# Side-chain swaps in a minibinder against a nitrite reductase small subunit

The target is the assimilatory nitrite reductase [NAD(P)H] small subunit from Nitrospirota.

Target sequence: MEGFLCVAKVEEIPPGQVKLVQVNERAIAVFNVDGRFHAIYNECPHEGGPLHKGRLKGHVVSCPWHDLAFDVRNGQGTDGGGYCVGSYDVRVEDGQIFVGGRRRV

Starting binder sequence: GLPPFEPEENYEVTDREFEKLVKVAREDIRRGNARHALTKLYYLLRDPRFRNVREVREIYRELKRRYPAEFRRYGPPQ

Modelled complex:
Amino acid sequence: MEGFLCVAKVEEIPPGQVKLVQVNERAIAVFNVDGRFHAIYNECPHEGGPLHKGRLKGHVVSCPWHDLAFDVRNGQGTDGGGYCVGSYDVRVEDGQIFVGGRRRV
Amino acid sequence: GLPPFEPEENYEVTDREFEKLVKVAREDIRRGNARHALTKLYYLLRDPRFRNVREVREIYRELKRRYPAEFRRYGPPQ
């Protein structure tokens, strides 16, 4: 797959869980929300907090350092602070998860 | 309104993030953000690798000194 890298097997990330993976030297958090996988840049844009260590509630992850919240589907901040993170295309094939290019370049 | 004081239960501090976590906690203290500084102190103190490190004990003392009400409400045991 052009521009996609295999980062995990589907079974490694049960529903409601997250895995930190590396894609071309970027730390990417891959979330399983009800069987659908979403990928965002792991570093909170505020002060660098690790989003994969945050609380996931529905499609919203909250950074554990200052509680900034992001929709994992598109990387948009949900708290009105103007922050966003990069989001990435995800494909699942043959029980494997692939992460590709940044969405909305 | 203030969000609930809910430090992540399974947060593990890594060696790679330790220095930045201390730096950001100190900036939280300087900016009056006592609650978020306490959250970070909580992560540091429950990890035996870091709980007695000088920088961590300094954060503890400074939060207790500068924000005694917040420290009483949310602070870790001694």

Every structure and binding effect described here is computed rather than measured.

## 1. L21V and V24N

The starting design is the first template. In its first helix, Leu21 and Val24 rest against target Trp65, with Val24 also meeting target Glu47. In the prediction, L21V with V24N appears to compromise binding severely. No reliable binding mode emerges, perhaps because a shorter side chain and a polar one cover the indole ring poorly.

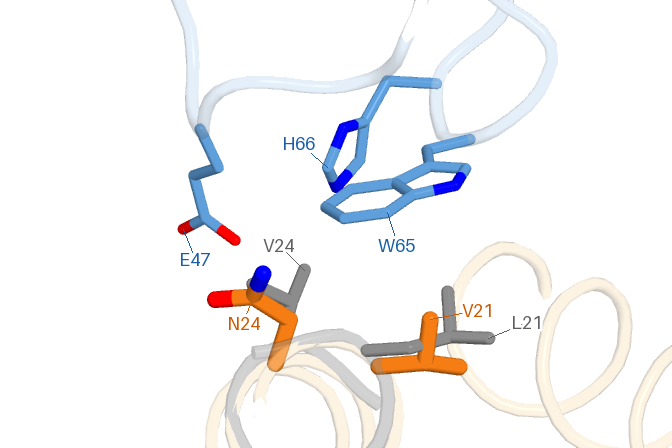
L21V and V24N near target Glu47, Trp65 and His66, with old side chains gray, new ones orange and target residues blue. Throughout, dashed lines are the polar contacts of just the one model drawn; the text goes by what most predictions agree on, which may be fewer bonds.

## 2. K20R and L21I

Binder Lys20 and Leu21 both contact target Trp65, and Lys20 hydrogen-bonds to the target's Glu47 backbone. Under K20R and L21I, interaction is predicted to be strongly disfavoured. Both new residues still meet the tryptophan, but the hydrogen bond disappears, suggesting that preserving charge and hydrophobicity is insufficient when shape changes.

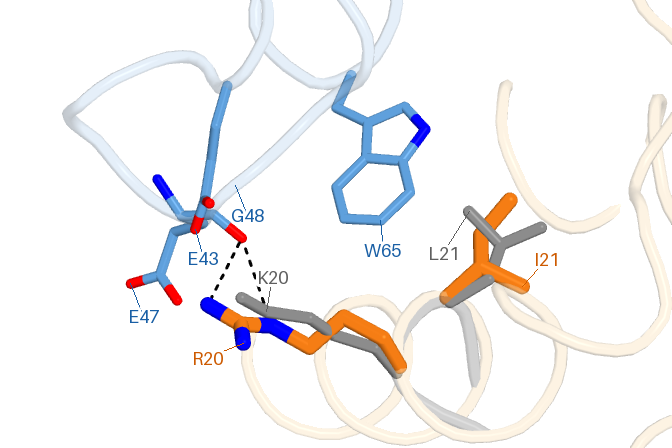
K20R and L21I beside target Glu43, Glu47, Gly48 and Trp65.

## 3. E27N and D28A

Binder Glu27 lies near the like-charged target Glu47, while its helix neighbour Asp28 hydrogen-bonds to target His66. The E27N, D28A candidate is modelled as sharply affinity-lowering. It cannot be placed with confidence. Losing the aspartate's hydrogen bond may outweigh any relief of repulsion, although the two effects are not separated.

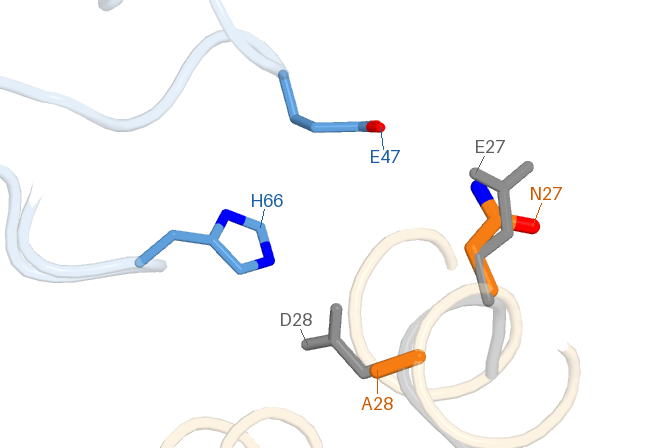
E27N and D28A laid onto the template's pose, with target Glu47 and His66.

## 4. E8Q and E12R

In the binder's N-terminal loop, Glu8 lies against target Gly54 and Arg55, forming a salt bridge with the arginine and hydrogen-bonding to its backbone. The backbone of binder Glu12 bonds to target Lys53. As computed, E8Q with E12R appears to weaken binding greatly.

Binder Gln8 gains contact with target Pro64 and the Ser62 backbone but forfeits the salt bridge, and binder Arg12 only grazes Lys53. Binder Tyr43 gains a hydrogen bond to the Pro64 backbone, while binder Glu6 and His36 lose their links to target Arg55 and Asp67, respectively. A less acidic loop plausibly suits this basic patch poorly.

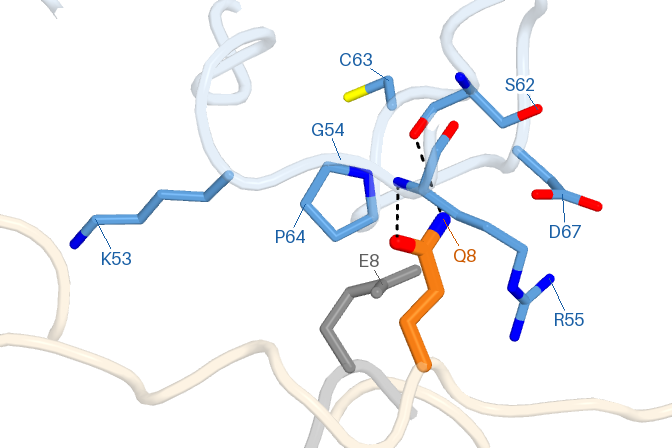
E8Q among target residues including Gly54, Arg55, Ser62 and Pro64.

## 5. L21I and K40R

Binder Leu21 and, from the second helix, Lys40 both lean on target Trp65. The lysine also hydrogen-bonds to that residue's backbone and to target His66. With L21I and K40R, association is expected to be heavily disfavoured. No dependable pose results; the broad guanidinium group may not fit where lysine's compact amine does, though isoleucine could also contribute.

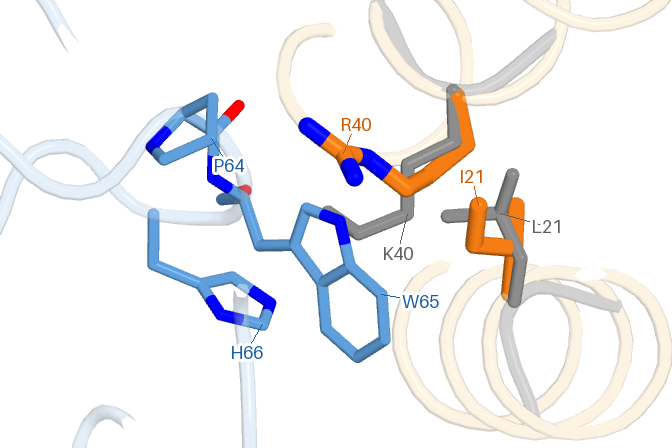
L21I and K40R overlaid on the template's pose, near target Pro64, Trp65 and His66.

## 6. K40Y and Y43W

These second-helix swaps replace binder Lys40, which engages target Trp65 and His66, and binder Tyr43, which just brushes target Pro64. The candidate is predicted to have much lower affinity. Its placement is uncertain, possibly because the larger rings crowd the target loop while removing lysine's hydrogen bonds.

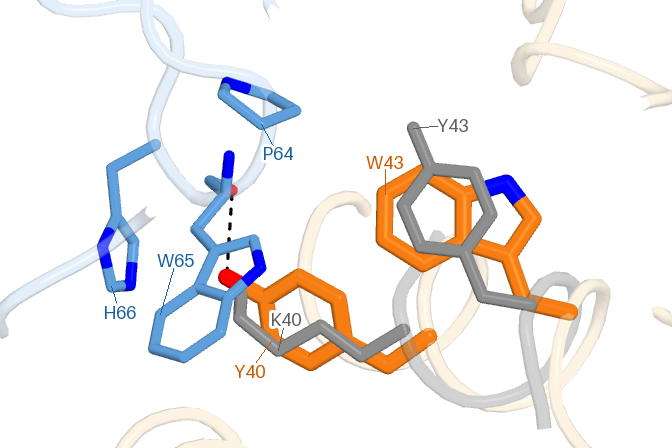
K40Y and Y43W with target Pro64, Trp65 and His66.

## 7. E27R and T39R

Binder Glu27 faces the negative charge of target Glu47, and binder Thr39, in the second helix, scarcely reaches target Pro64. In the prediction, E27R with T39R appears to boost binding, and this candidate becomes the template.

Binder Arg27 now lies along Glu47 in a salt bridge. Binder Arg39 pairs with target Asp67 and hydrogen-bonds to the Pro64 backbone, although binder Glu8 loses its bond to the target's Arg55 backbone. Charge complementarity is the likely explanation: one swap turns repulsion into attraction, and the other reaches an acid that threonine does not. Neither can be credited alone.

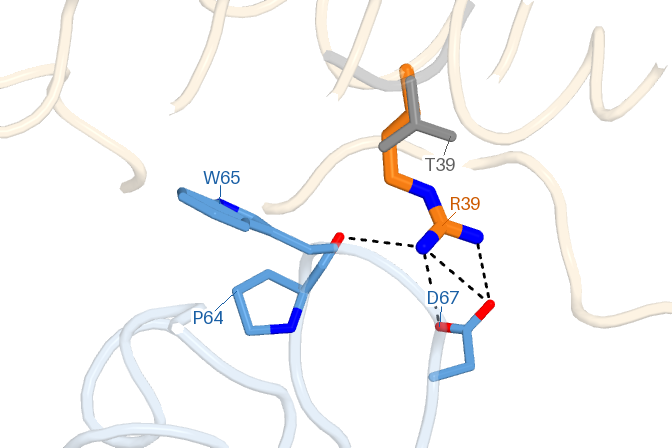
T39R beside target Pro64, Trp65 and Asp67.

## 8. L21I and R31M

In the new template's first helix, Leu21 touches target Trp65 and Arg31 forms a salt bridge with target Glu47. Under L21I and R31M, interaction is predicted to be disfavoured. Binder Ile21 keeps the tryptophan contact, but Met31 finds no lasting partner. The lost charge pair probably matters, despite a new one between binder Lys20 and target Glu43.

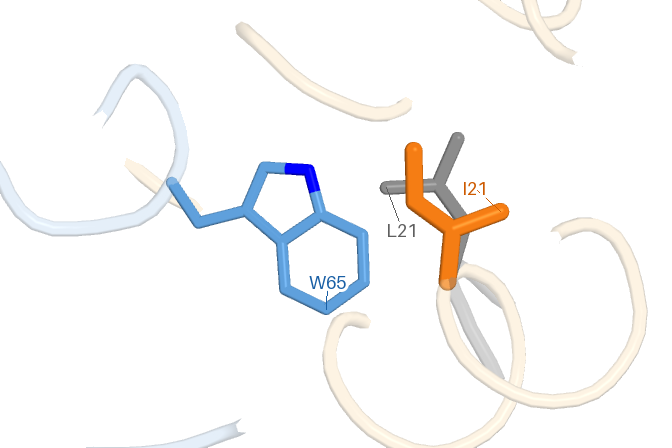
L21I next to target Trp65.

## 9. K20V and K40F

Binder Lys20 and Lys40 lie against target Trp65 and hydrogen-bond to the target backbone at Glu47 and Trp65, respectively. The K20V, K40F candidate is computed to be strongly affinity-lowering.

Both replacements touch the tryptophan, and Phe40 also meets target His66, but the hydrogen bonds vanish and the binder shifts. Its Val24 leaves Trp65, its Arg27 stops packing against Glu47, and its Arg31 loses its salt bridge. The lysine amines may therefore fix an orientation that nonpolar contact alone cannot hold.

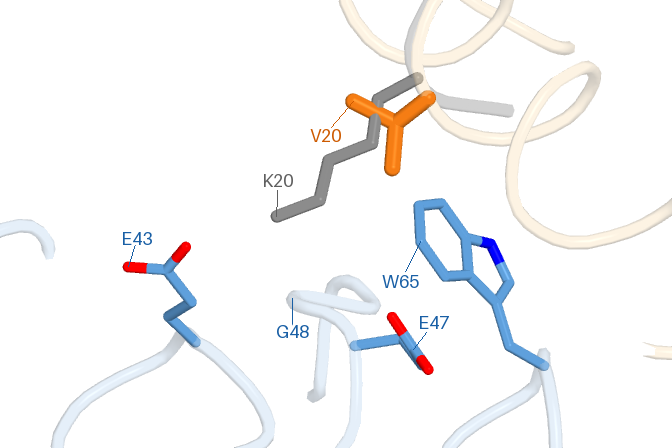
K20V with target Glu43, Glu47, Gly48 and Trp65.

## 10. K40P and Y43F

Binder Lys40 holds target Trp65 through packing and a backbone hydrogen bond, while binder Tyr43 skims target Pro64. As modelled, K40P with Y43F appears to impair binding severely. No convincing complex forms. Proline offers no hydrogen-bond donor and may also distort the second helix.

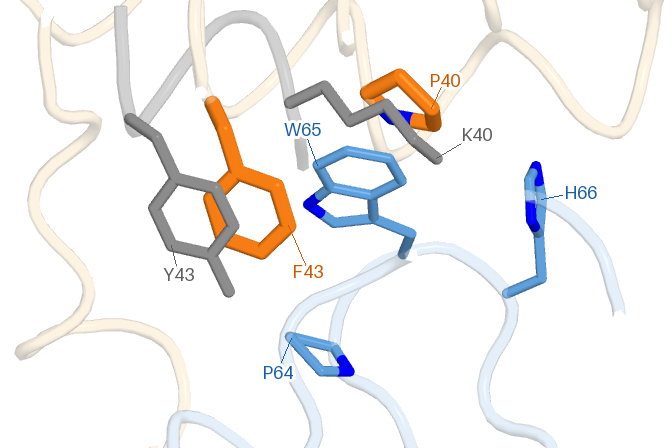
K40P and Y43F near target Pro64, Trp65 and His66.

## 11. E6A and R39K

In this template, loop residue Glu6 makes only marginal contact with target Arg55, while binder Arg39 engages target Asp67 and the Pro64 backbone. With E6A and R39K, interaction is predicted to be favoured, and both swaps pass into the template.

The backbone of binder Ala6 hydrogen-bonds to Arg55. Binder Lys39 keeps the Asp67 salt bridge without the backbone bond, and binder Tyr43 now settles against Pro64. The smaller side chains may allow closer seating, though their separate contributions are unknown.

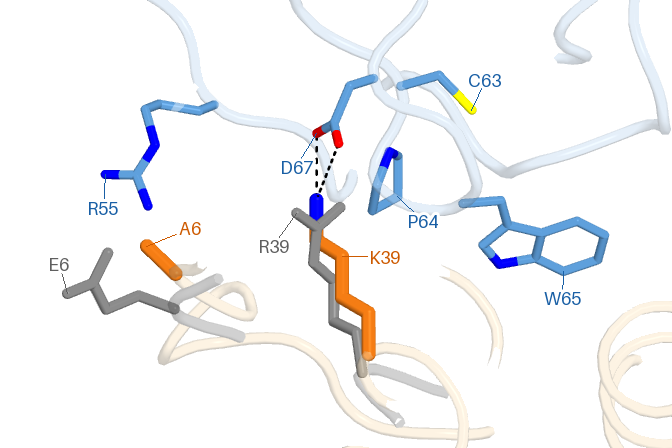
E6A and R39K with target residues including Arg55, Pro64 and Asp67.

## 12. A6L and K40H

Binder Ala6 bonds through its backbone to target Arg55, and binder Lys40 here hydrogen-bonds to target His66 as well as the Trp65 backbone. The A6L, K40H candidate is modelled as greatly lowering affinity. Leu6 has no stable contact, and His40 retains only packing against the tryptophan. Histidine probably lacks lysine's reach, while leucine may unsettle the loop.

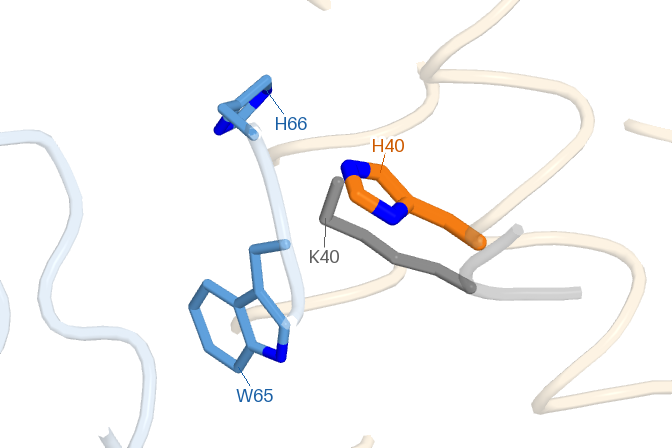
K40H beside target Trp65 and His66.

## 13. K39Y and Y43L

Binder Lys39 pairs with target Asp67, and binder Tyr43 rests on target Pro64. In the prediction, K39Y with Y43L appears to compromise binding badly.

Tyr39 takes up contact with the proline, but the salt bridge goes and Leu43 is disengaged. Binder Tyr11 loses packing against target Pro50 and Trp65, and binder Lys40 its bond to target His66, although binder Glu17 gains contact with Trp65. The disturbance seems to spread well beyond the swapped positions.

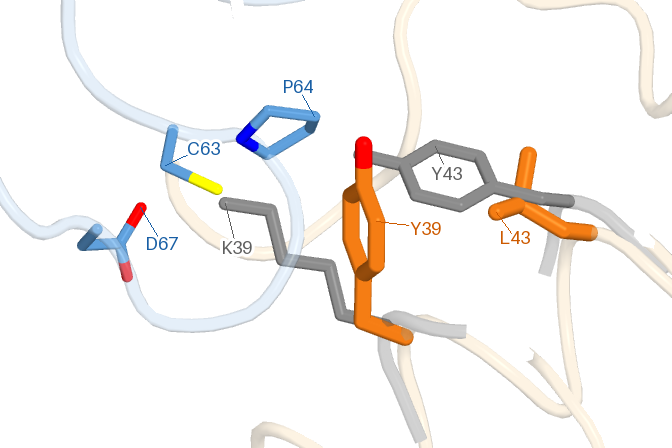
K39Y and Y43L near target Cys63, Pro64 and Asp67.

## 14. E8I and Y43Q

Binder Glu8 lies against target Gly54, Arg55 and Pro64 and pairs with the arginine's charge; binder Tyr43 shares the proline. Under E8I and Y43Q, interaction is expected to be strongly disfavoured. The binder finds no well-defined position, plausibly because it gives up both a salt bridge and aromatic packing.

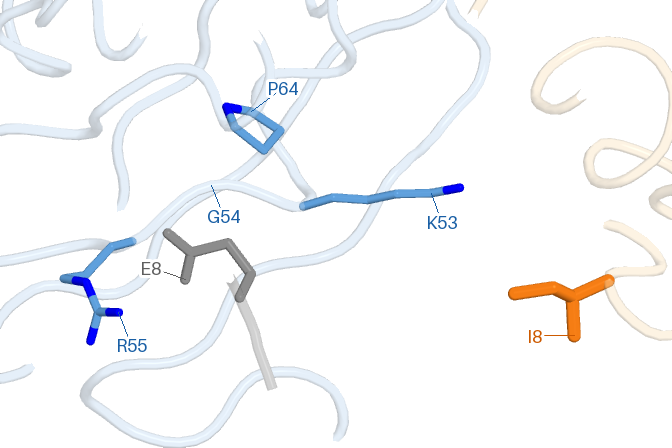
E8I laid onto the template's pose, with target Lys53, Gly54, Arg55 and Pro64.

## 15. E17H and K20M

In the template's first helix, Glu17 forms a salt bridge with target Lys53, and Lys20 now pairs with target Glu43 while touching Trp65. The E17H, K20M candidate has far lower predicted affinity. Its pose is unresolved. Methionine can mimic lysine's aliphatic stem, so the loss of complementary charges is a reasonable explanation.

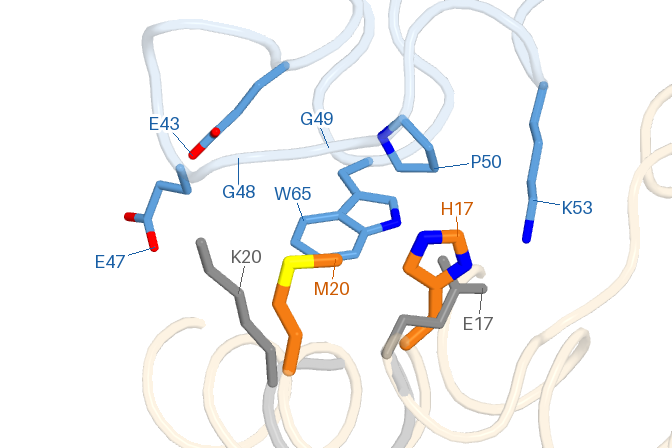
E17H and K20M overlaid on the template's pose, with target residues including Glu43, Lys53 and Trp65.

## 16. E8D and Y43A

These swaps shorten binder Glu8, which spans target Gly54, Arg55 and Pro64, and binder Tyr43, which also covers that proline. As computed, the pair appears to weaken binding.

Asp8 keeps the Arg55 salt bridge but not the packing, and Ala43 makes no consistent contact. Binder Ala6 loses its hydrogen bond, and binder Tyr11 its packing against target Pro50 and Trp65. Side-chain reach thus seems to matter alongside charge.

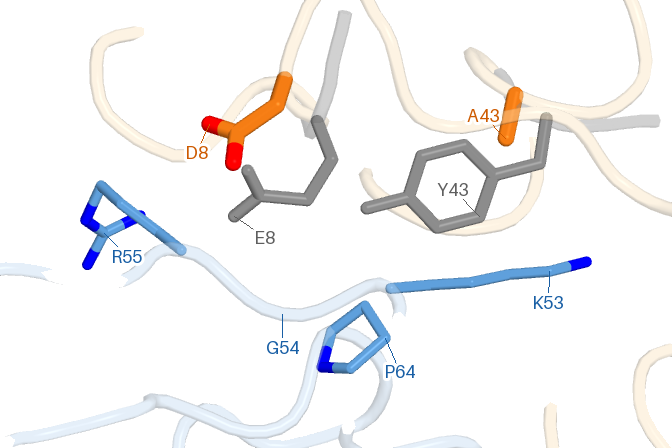
E8D and Y43A with target Lys53, Gly54, Arg55 and Pro64.

## 17. L21Y and K40I

Binder Leu21 and Lys40 both contact target Trp65, the lysine also bonding to its backbone and to target His66. With L21Y and K40I, association is predicted to be heavily disfavoured. No trustworthy arrangement is found. Tyrosine may be too bulky beside the indole, and isoleucine cannot supply lysine's hydrogen bonds.

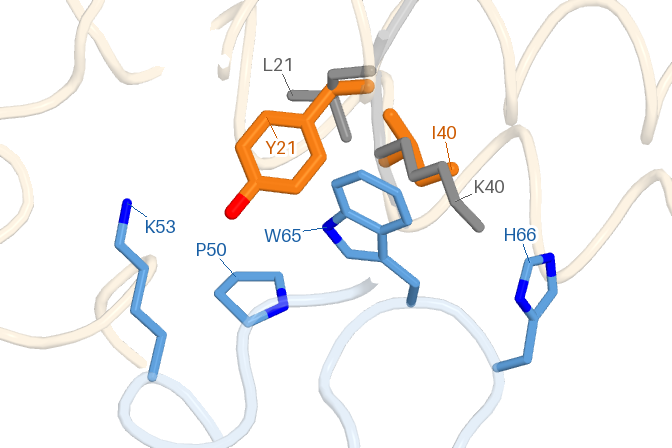
L21Y and K40I laid onto the template's pose, near target Pro50, Lys53, Trp65 and His66.

## 18. E8N and H36R

Binder Glu8 pairs with target Arg55, while binder His36, in the second helix, touches target His66 and hydrogen-bonds to target Asp67. The E8N, H36R candidate is modelled as sharply affinity-lowering. Its contacts cannot be assigned reliably. Asparagine lacks glutamate's charge and length, and arginine may fit the histidine's site poorly despite the nearby acid.

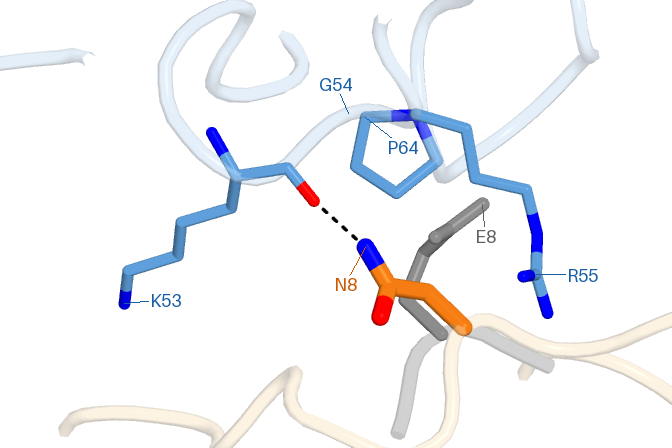
E8N beside target Lys53, Gly54, Arg55 and Pro64.

## The resulting design and the target's preferences

Candidate 11 is the best design overall, with a confidently modelled interface and better predicted binding than the start, from which it differs by E6A, E27R and T39K.

Final binder sequence: GLPPFAPEENYEVTDREFEKLVKVARRDIRRGNARHALKKLYYLLRDPRFRNVREVREIYRELKRRYPAEFRRYGPPQ

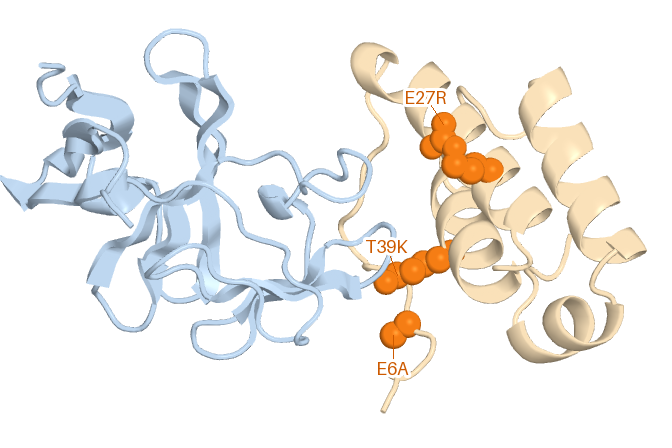
The whole final complex, with the target pale blue, the binder pale orange and side chains that differ from the start as orange spheres.

The predictions favour a binder that surrounds target Trp65, here using Tyr11, Leu21, Val24 and the stems of Lys20 and Lys40. Binder Lys40 combines packing with hydrogen bonds to the Trp65 backbone and target His66, which binder Asp28 and His36 also engage. Every candidate replacing Lys40 fares far worse, although each carries a second swap.

Around this centre, the predictions favour matched charges. Basic binder residues suit the target's acids: position 20 for Glu43, positions 27 and 31 for Glu47, and position 39 for Asp67. Binder glutamates at 8 and 17 suit target Arg55 and Lys53. Alanine at binder position 6 accommodates a backbone bond to Arg55, and tyrosine at 43 covers target Pro64.

Because all swaps come in pairs, these positional preferences remain inferences. On that footing, the predictions argue against placing an acid opposite target Glu47, neutralising the final design's salt bridges, shortening binder residues 8 and 43, or reshaping the side chains around target Trp65, even conservatively.